Antibody Fv substitutions against SdhE

An aspartate at the very end of the target sequence marks this site, at the tip of a short loop beside helices bearing charged and aliphatic side chains. The target is the FAD assembly factor SdhE from Gammaproteobacteria, and the binder is an antibody Fv. All structures and binding effects here are computed, not measured.

Target sequence: MDSIKRARLGWRCRRGMRELDVLLMRYMDRDYERADAAEQAAFETLLDFQDPEILDLLTGRLTAQDVRLQDVVERLLSND

Starting Fv: VH: QVQLVQSGAEVKKPGASVKVSCKASGYDFDDLIIHWVRQAPGQGLEYMGWIMPMLDRSNYAQKFQGRVTMTRDTSISTVYMEVRRLRSDDTAVYYCATKQDDYSVWGQGTLVTVSS VL: DIVMTQSPSSLSASVGDRVTITCRASQNISSHLHWYQHEPGKAPKLLIYAASSLQGGVTSRFSGSGSGTDFTLTISTLQPEDFATYYCLQYRSLLRTFGGGTKVDIK

Predicted structure:
Amino acid sequence: MDSIKRARLGWRCRRGMRELDVLLMRYMDRDYERADAAEQAAFETLLDFQDPEILDLLTGRLTAQDVRLQDVVERLLSND
Amino acid sequence: QVQLVQSGAEVKKPGASVKVSCKASGYDFDDLIIHWVRQAPGQGLEYMGWIMPMLDRSNYAQKFQGRVTMTRDTSISTVYMEVRRLRSDDTAVYYCATKQDDYSVWGQGTLVTVSS
Amino acid sequence: DIVMTQSPSSLSASVGDRVTITCRASQNISSHLHWYQHEPGKAPKLLIYAASSLQGGVTSRFSGSGSGTDFTLTISTLQPEDFATYYCLQYRSLLRTFGGGTKVDIK
């Protein structure tokens, strides 16, 4: 992955909310480059969501109907 | 250096509850996900569930749903795992564990003995 | 829950032997699998993460391979300190599951 795309994704992960920043940046650091193209695209779609909606997905108050999106939410919660 | 230190051994009667603590040091506590694993005598490792202190979110393996509660106290960097309605087959060593970056860290284990 | 079937459940081997241990997942877990070594009285020790990556501080005698549903842990030249029980752990789902374990005993 080129350094410009990495930097742009990194900026999109920094939401200014600690809970989101920690989990989104951890995914970028550990998992994004090892993920397949479908998972990468789903993660980028997640980054287009508003912060309260992302938080609802992470806390389990909301479950994504899109299976690929919900899978990415579960990867964020995996801590590996 | 990251460490997880657990509370001491417990002896309980069937029907009672036990609450095991796991104190984290060396890391920002809120950034951790703490997993609980047990091993009964002569048995393999059994996964129980996890808690993420930052979100106060926990998830339990189906076997333990309804009997196990995980909580946290962020002021002392500690999570708790409580098993209610104990049975003799809950006798086990209980471990807390976390993985951060390249580090796998386990608590020292807490023996819980349930006997009549 | 994702079921991990580990085999064999036990084996006997001599120092110097090549040892292989397998885990099979009930569904595709990609490479979301760890291998642990466990000795009685101690906490489990991570050997291999993400199916094939060697954990820091672990001897290169250990290696992991596989993806999807079939995974293998290999000990190239068994040493006295390697007599222990080995577990695979899947972390593809939010709720992790261990394999049943493989006890490696001295022959």

Binder residues carry HC (heavy chain) or LC (light chain), and all others belong to the target. Numbering is sequential along each chain, not by an antibody scheme. The parent sequence is the best design so far.

1. With HC L55N, LC A50W and LC Y91D, predicted binding weakens sharply. In the parent sequence, HC L55 rests against E19, L58 and T59, LC A50 grazes R34, and LC Y91 lies against D80 with a backbone hydrogen bond to S78. The variant cannot be placed reliably, so its contacts are unknown. Lost hydrophobic packing, added bulk or an acid facing D80 could each be responsible. None is kept.

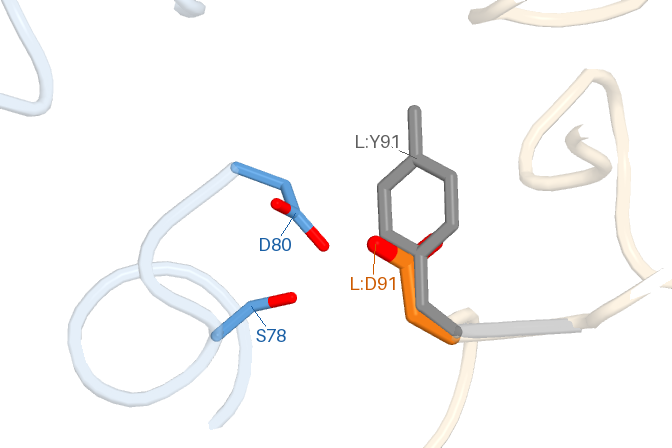
LC Y91D laid onto the parent pose near S78 and D80, with the old side chain gray, the new one orange and target residues blue. Only one of the repeated predictions is pictured each time, with dashes for its possible hydrogen bonds; only those that persist from model to model count as bonds in the text.

2. Benchmarked against the parent sequence, the HC Q100G variant ranks far lower for predicted binding. This CDR-H3 glutamine only brushes R30 and N79, and glycine makes no lasting contact. HC I33 gains packing with S78, but LC Y91 and LC R92 lose their backbone hydrogen bonds to S78 and R75. Glycine may loosen the loop and disturb its neighbors. Glutamine stays.

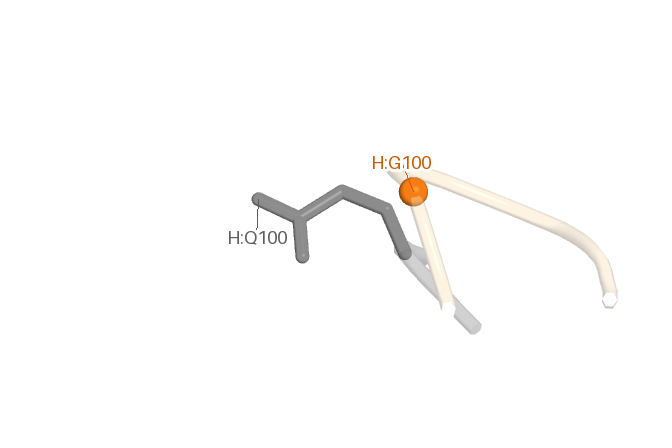
HC Q100G, with the old binder laid onto the new pose and no target residue close enough to draw.

3. Versus the parent sequence, the variant with HC D101T, LC R92N and LC L94F is predicted to be much the weaker binder. The original residues supply salt bridges from HC D101 to R30 and from LC R92 to D71, plus LC L94 packing against E74 and L77. No dependable pose emerges for the variant. Removing complementary charges is a plausible cost, inseparable here from the bulkier phenylalanine. All are dropped.

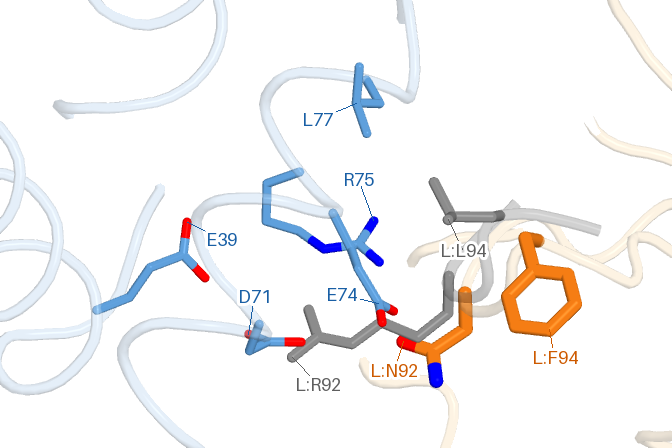
LC L94F and LC R92N laid onto the parent pose near D71, E74, R75 and L77.

4. When LC H32Y is introduced into the parent sequence, modelled binding holds steady. In CDR-L1, tyrosine settles against R75, which histidine only skims. However, LC R92 stops packing there and LC Y91 loses its hydrogen bond to S78, so gains and losses may cancel. Histidine stays.

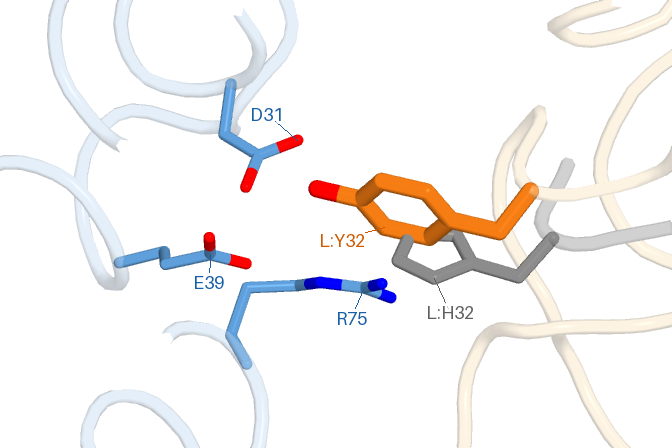
LC H32Y beside target D31, E39 and R75.

5. For the binder carrying LC A50L, predicted association with the target is on par with the parent sequence. The larger CDR-L2 side chain lies against R34, which alanine hardly reaches. Hydrogen bonds from LC Y91 and LC R96 to S78 disappear, perhaps offsetting that packing. The substitution is not kept.

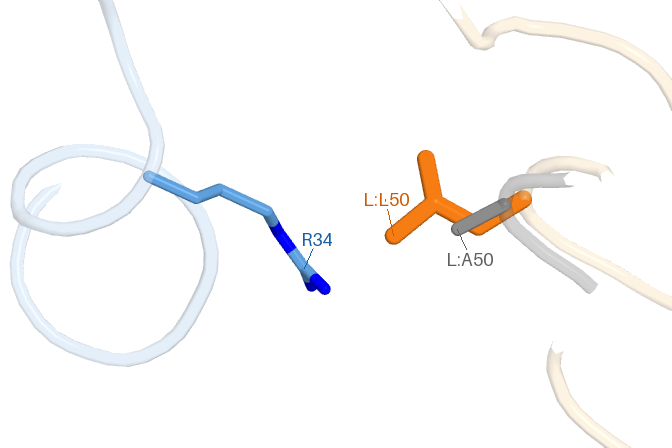
LC A50L beside R34.

6. With HC D31E, predicted binding improves. Either acid at this CDR-H1 position forms a salt bridge with R18, leans on V22 and makes a backbone hydrogen bond to R26. Nearby, HC D30 loses its packing against R18. The contacts do not explain the gain, though glutamate's extra reach might ease the salt bridge geometry. HC D31E joins the parent sequence.

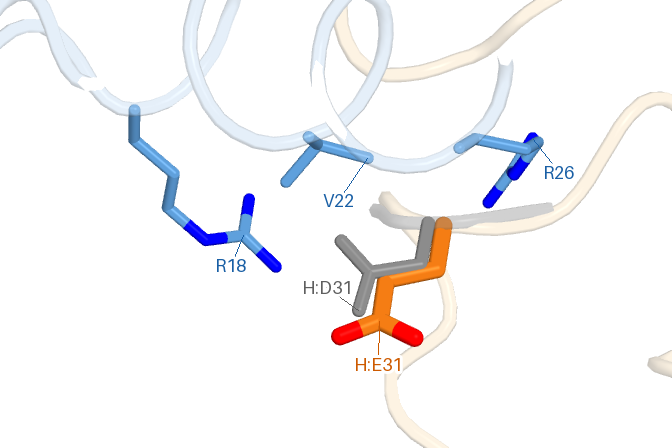
HC D31E beside R18, V22 and R26.

7. Benchmarked against the parent sequence, the HC D30E variant ranks about equally for computed binding. Both acids pair with R18, and nothing else changes. Extra length appears to offer nothing at this neighboring position, and aspartate stays.

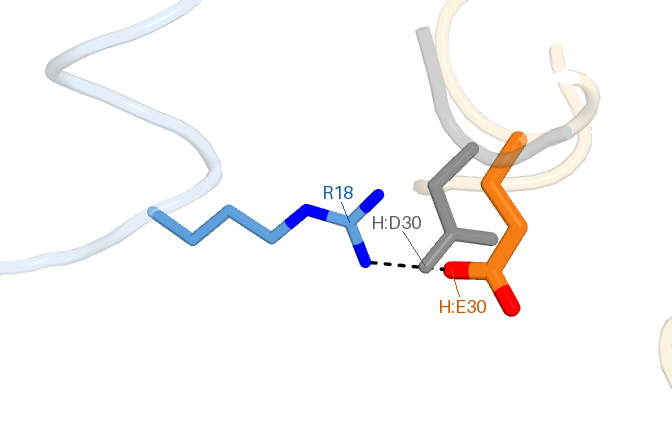
HC D30E beside R18.

8. Versus the parent sequence, the variant with HC K99R and LC S93R is expected to be the stronger binder. In CDR-H3, the lysine merely rests against D80, whereas arginine adds a salt bridge to it and a backbone hydrogen bond to N79. In CDR-L3, a marginally engaged serine gives way to salt bridges with D71 and E74, while LC L94 gains contacts with E74 and S78. Both arginines complement target acids, and their shares cannot be separated. Both are carried forward.

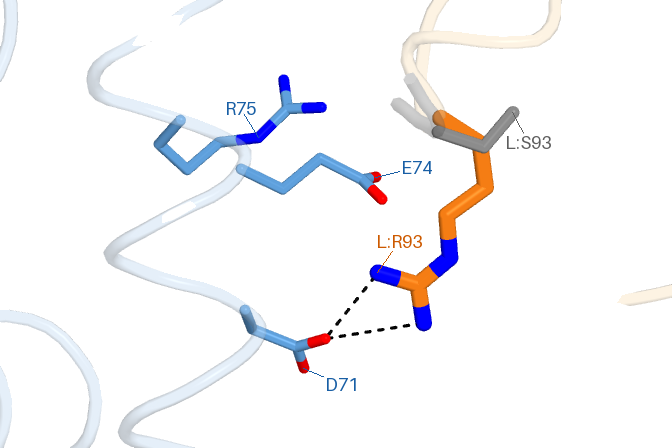
LC S93R beside D71, E74 and R75.

9. When HC S58T and LC H32Y are introduced into the parent sequence, predicted binding declines. HC position 58, in CDR-H2, makes no persistent contact either way. The tyrosine packs against target D31 and R75 and hydrogen bonds to E39. Contacts around N79 and D80 rearrange, and LC L94 loses its backbone hydrogen bond to E74. These shifts may outweigh the gains, but the cause is unresolved. Neither is kept.

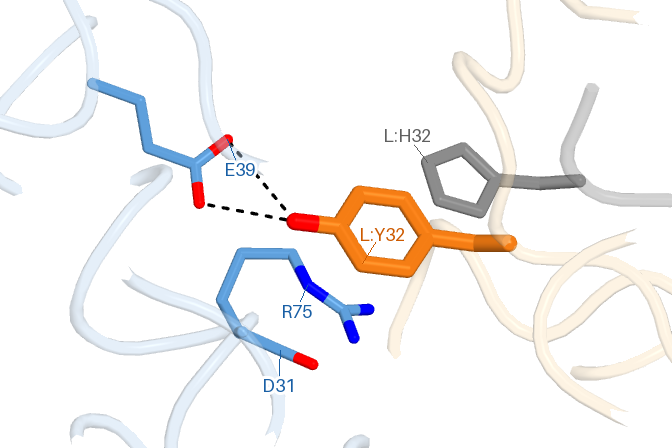
LC H32Y with target D31, E39 and R75.

10. For the binder carrying HC M52L, HC R57T and LC H32Y, modelled association is favored over the parent sequence. In CDR-H2, leucine, like methionine, only grazes L23, and it also brushes L77. Threonine keeps the arginine's packing against T59 but gives up L58, including a hydrogen bond to its backbone. LC Y32 lies against R75, and HC T98 gains a hydrogen bond to N79. LC R92 no longer sits close to the like-charged R75, which may relieve repulsion. No substitution can be singled out, and all three are carried forward.

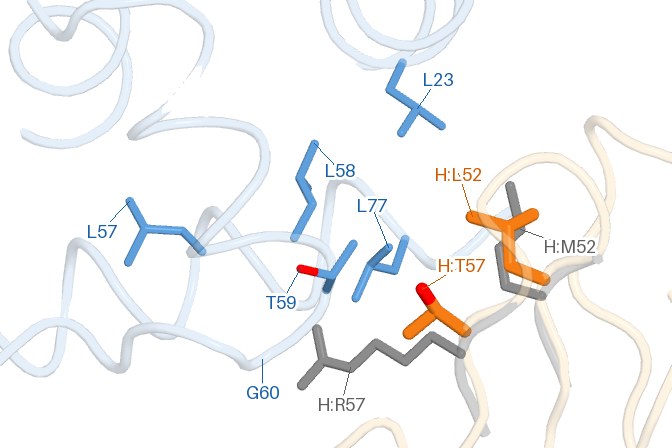
HC R57T and HC M52L beside L23, L58, T59 and L77.

11. With HC D30N, HC T57S and LC L94F, computed binding weakens greatly. Asparagine abandons the R18 salt bridge, although HC D28 picks one up, and serine loses the T59 packing. Phenylalanine still meets E74 but forfeits the leucine's backbone hydrogen bond there and its packing with L77 and S78, suggesting that the ring fits poorly. Each substitution sheds contacts, and none is kept.

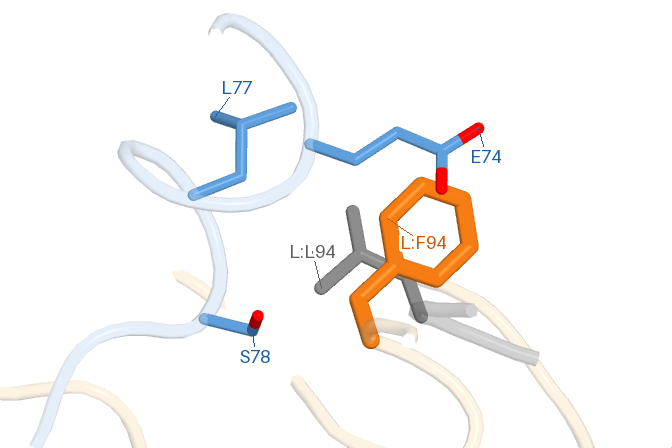
LC L94F beside E74, L77 and S78.

12. Benchmarked against the parent sequence, the variant with HC W50Y and HC L55Q ranks far lower for predicted binding. Neither aromatic at HC position 50 makes much contact. Glutamine trades the leucine's packing against E19 and L58 for a hydrogen bond to the L58 backbone and contact with T59. The pose shifts, and HC D30 and HC E31 lose their salt bridges to R18. These CDR-H2 residues may help seat the whole heavy chain. The parent sequence stands.

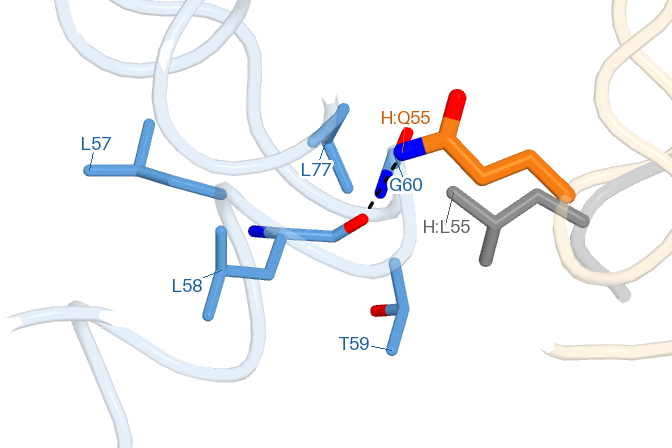
HC L55Q near L58, T59 and L77, with the old binder laid onto the new pose.

13. Versus the parent sequence, the variant with HC L55I, LC R92Q and LC R93N is predicted to bind much more weakly. Isoleucine preserves packing with E19 and L58 and adds T59. The neutral amides lose the salt bridges to D71 and E74, although LC Q92 makes a backbone hydrogen bond to R75. HC T98 and HC R99 also lose their hydrogen bonds to N79. Lost charge pairing is a likely explanation, but it is not isolated. All are dropped.

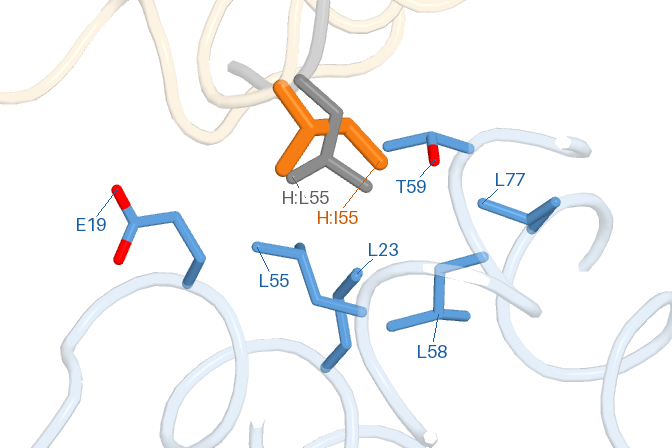
HC L55I beside target E19, L23, L58 and T59.

14. When LC Y32S is introduced into the parent sequence, predicted binding holds steady. Serine gives up the R75 packing, and LC Y91 loses its backbone hydrogen bond to R75. The ring therefore seems dispensable, which fits trial 4 and hints that the gain in trial 10 owes more to the HC pair. Tyrosine stays.

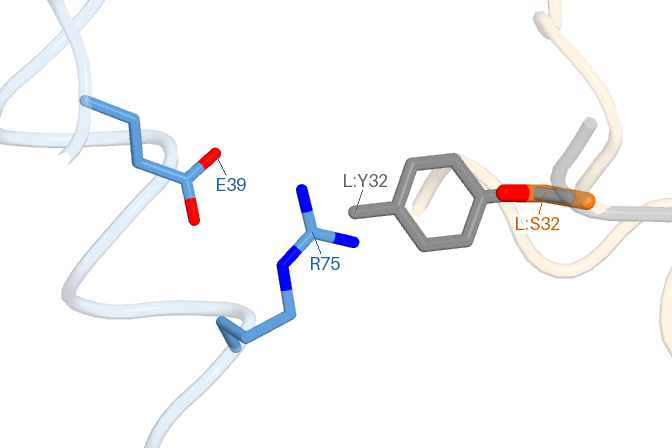
LC Y32S with E39 and R75.

15. For the binder carrying HC L32R, LC Y32L and LC R93V, modelled association is strongly disfavored relative to the parent sequence. The CDR-H1 arginine lies against N79 as leucine does, LC L32 leaves R75, and valine loses the E74 salt bridge. HC R99 also loses its hydrogen bond to N79. Since LC position 32 tolerates serine, the lost salt bridge or the added positive charge near R26 is the likelier cost. None is kept.

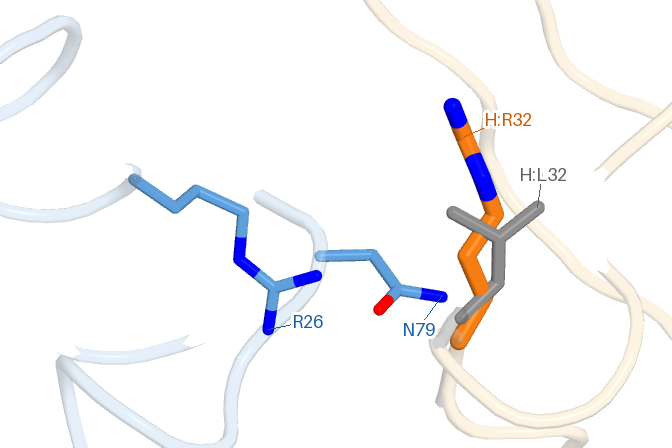
HC L32R beside R26 and N79.

The best design overall comes from trial 10, and its predicted binding is far better than that of the starting Fv. It carries HC D31E, HC M52L, HC R57T, HC K99R, LC H32Y and LC S93R.

Final Fv: VH: QVQLVQSGAEVKKPGASVKVSCKASGYDFDELIIHWVRQAPGQGLEYMGWILPMLDTSNYAQKFQGRVTMTRDTSISTVYMEVRRLRSDDTAVYYCATRQDDYSVWGQGTLVTVSS VL: DIVMTQSPSSLSASVGDRVTITCRASQNISSYLHWYQHEPGKAPKLLIYAASSLQGGVTSRFSGSGSGTDFTLTISTLQPEDFATYYCLQYRRLLRTFGGGTKVDIK

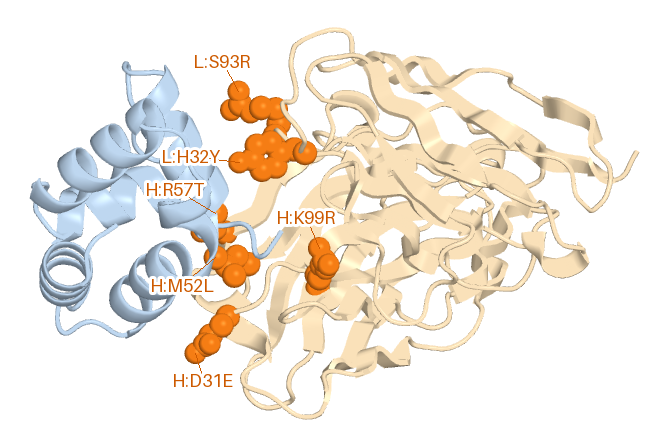
The final complex, with the target pale blue, the binder pale orange and side chains that differ from the start as orange spheres.

Against SdhE, the predictions favor charges matched to each patch. Acids at HC 30 and HC 31 face R18, and HC D101 faces R30. Either acid serves at HC 30, while glutamate at HC 31 is the only gain traced to a single substitution. Arginines at LC 92 and LC 93 meet D71 and E74.

The favored design holds the terminal loop with HC L32, HC I33, HC T98 and HC R99 around N79, and LC Y91 against D80. Nonpolar side chains cover the helices: HC M54 and HC L55 span E19, V22, L23 and L58, and LC L94 spans E74 and L77. The compact HC T57 sits against T59.

Extra packing at LC 32 or LC 50 brings no predicted benefit alone. The predictions disfavor glycine at HC 100. On the less direct evidence of combined substitutions, they also argue against neutralizing the paired charges, polar amides at HC 55 and phenylalanine at LC 94.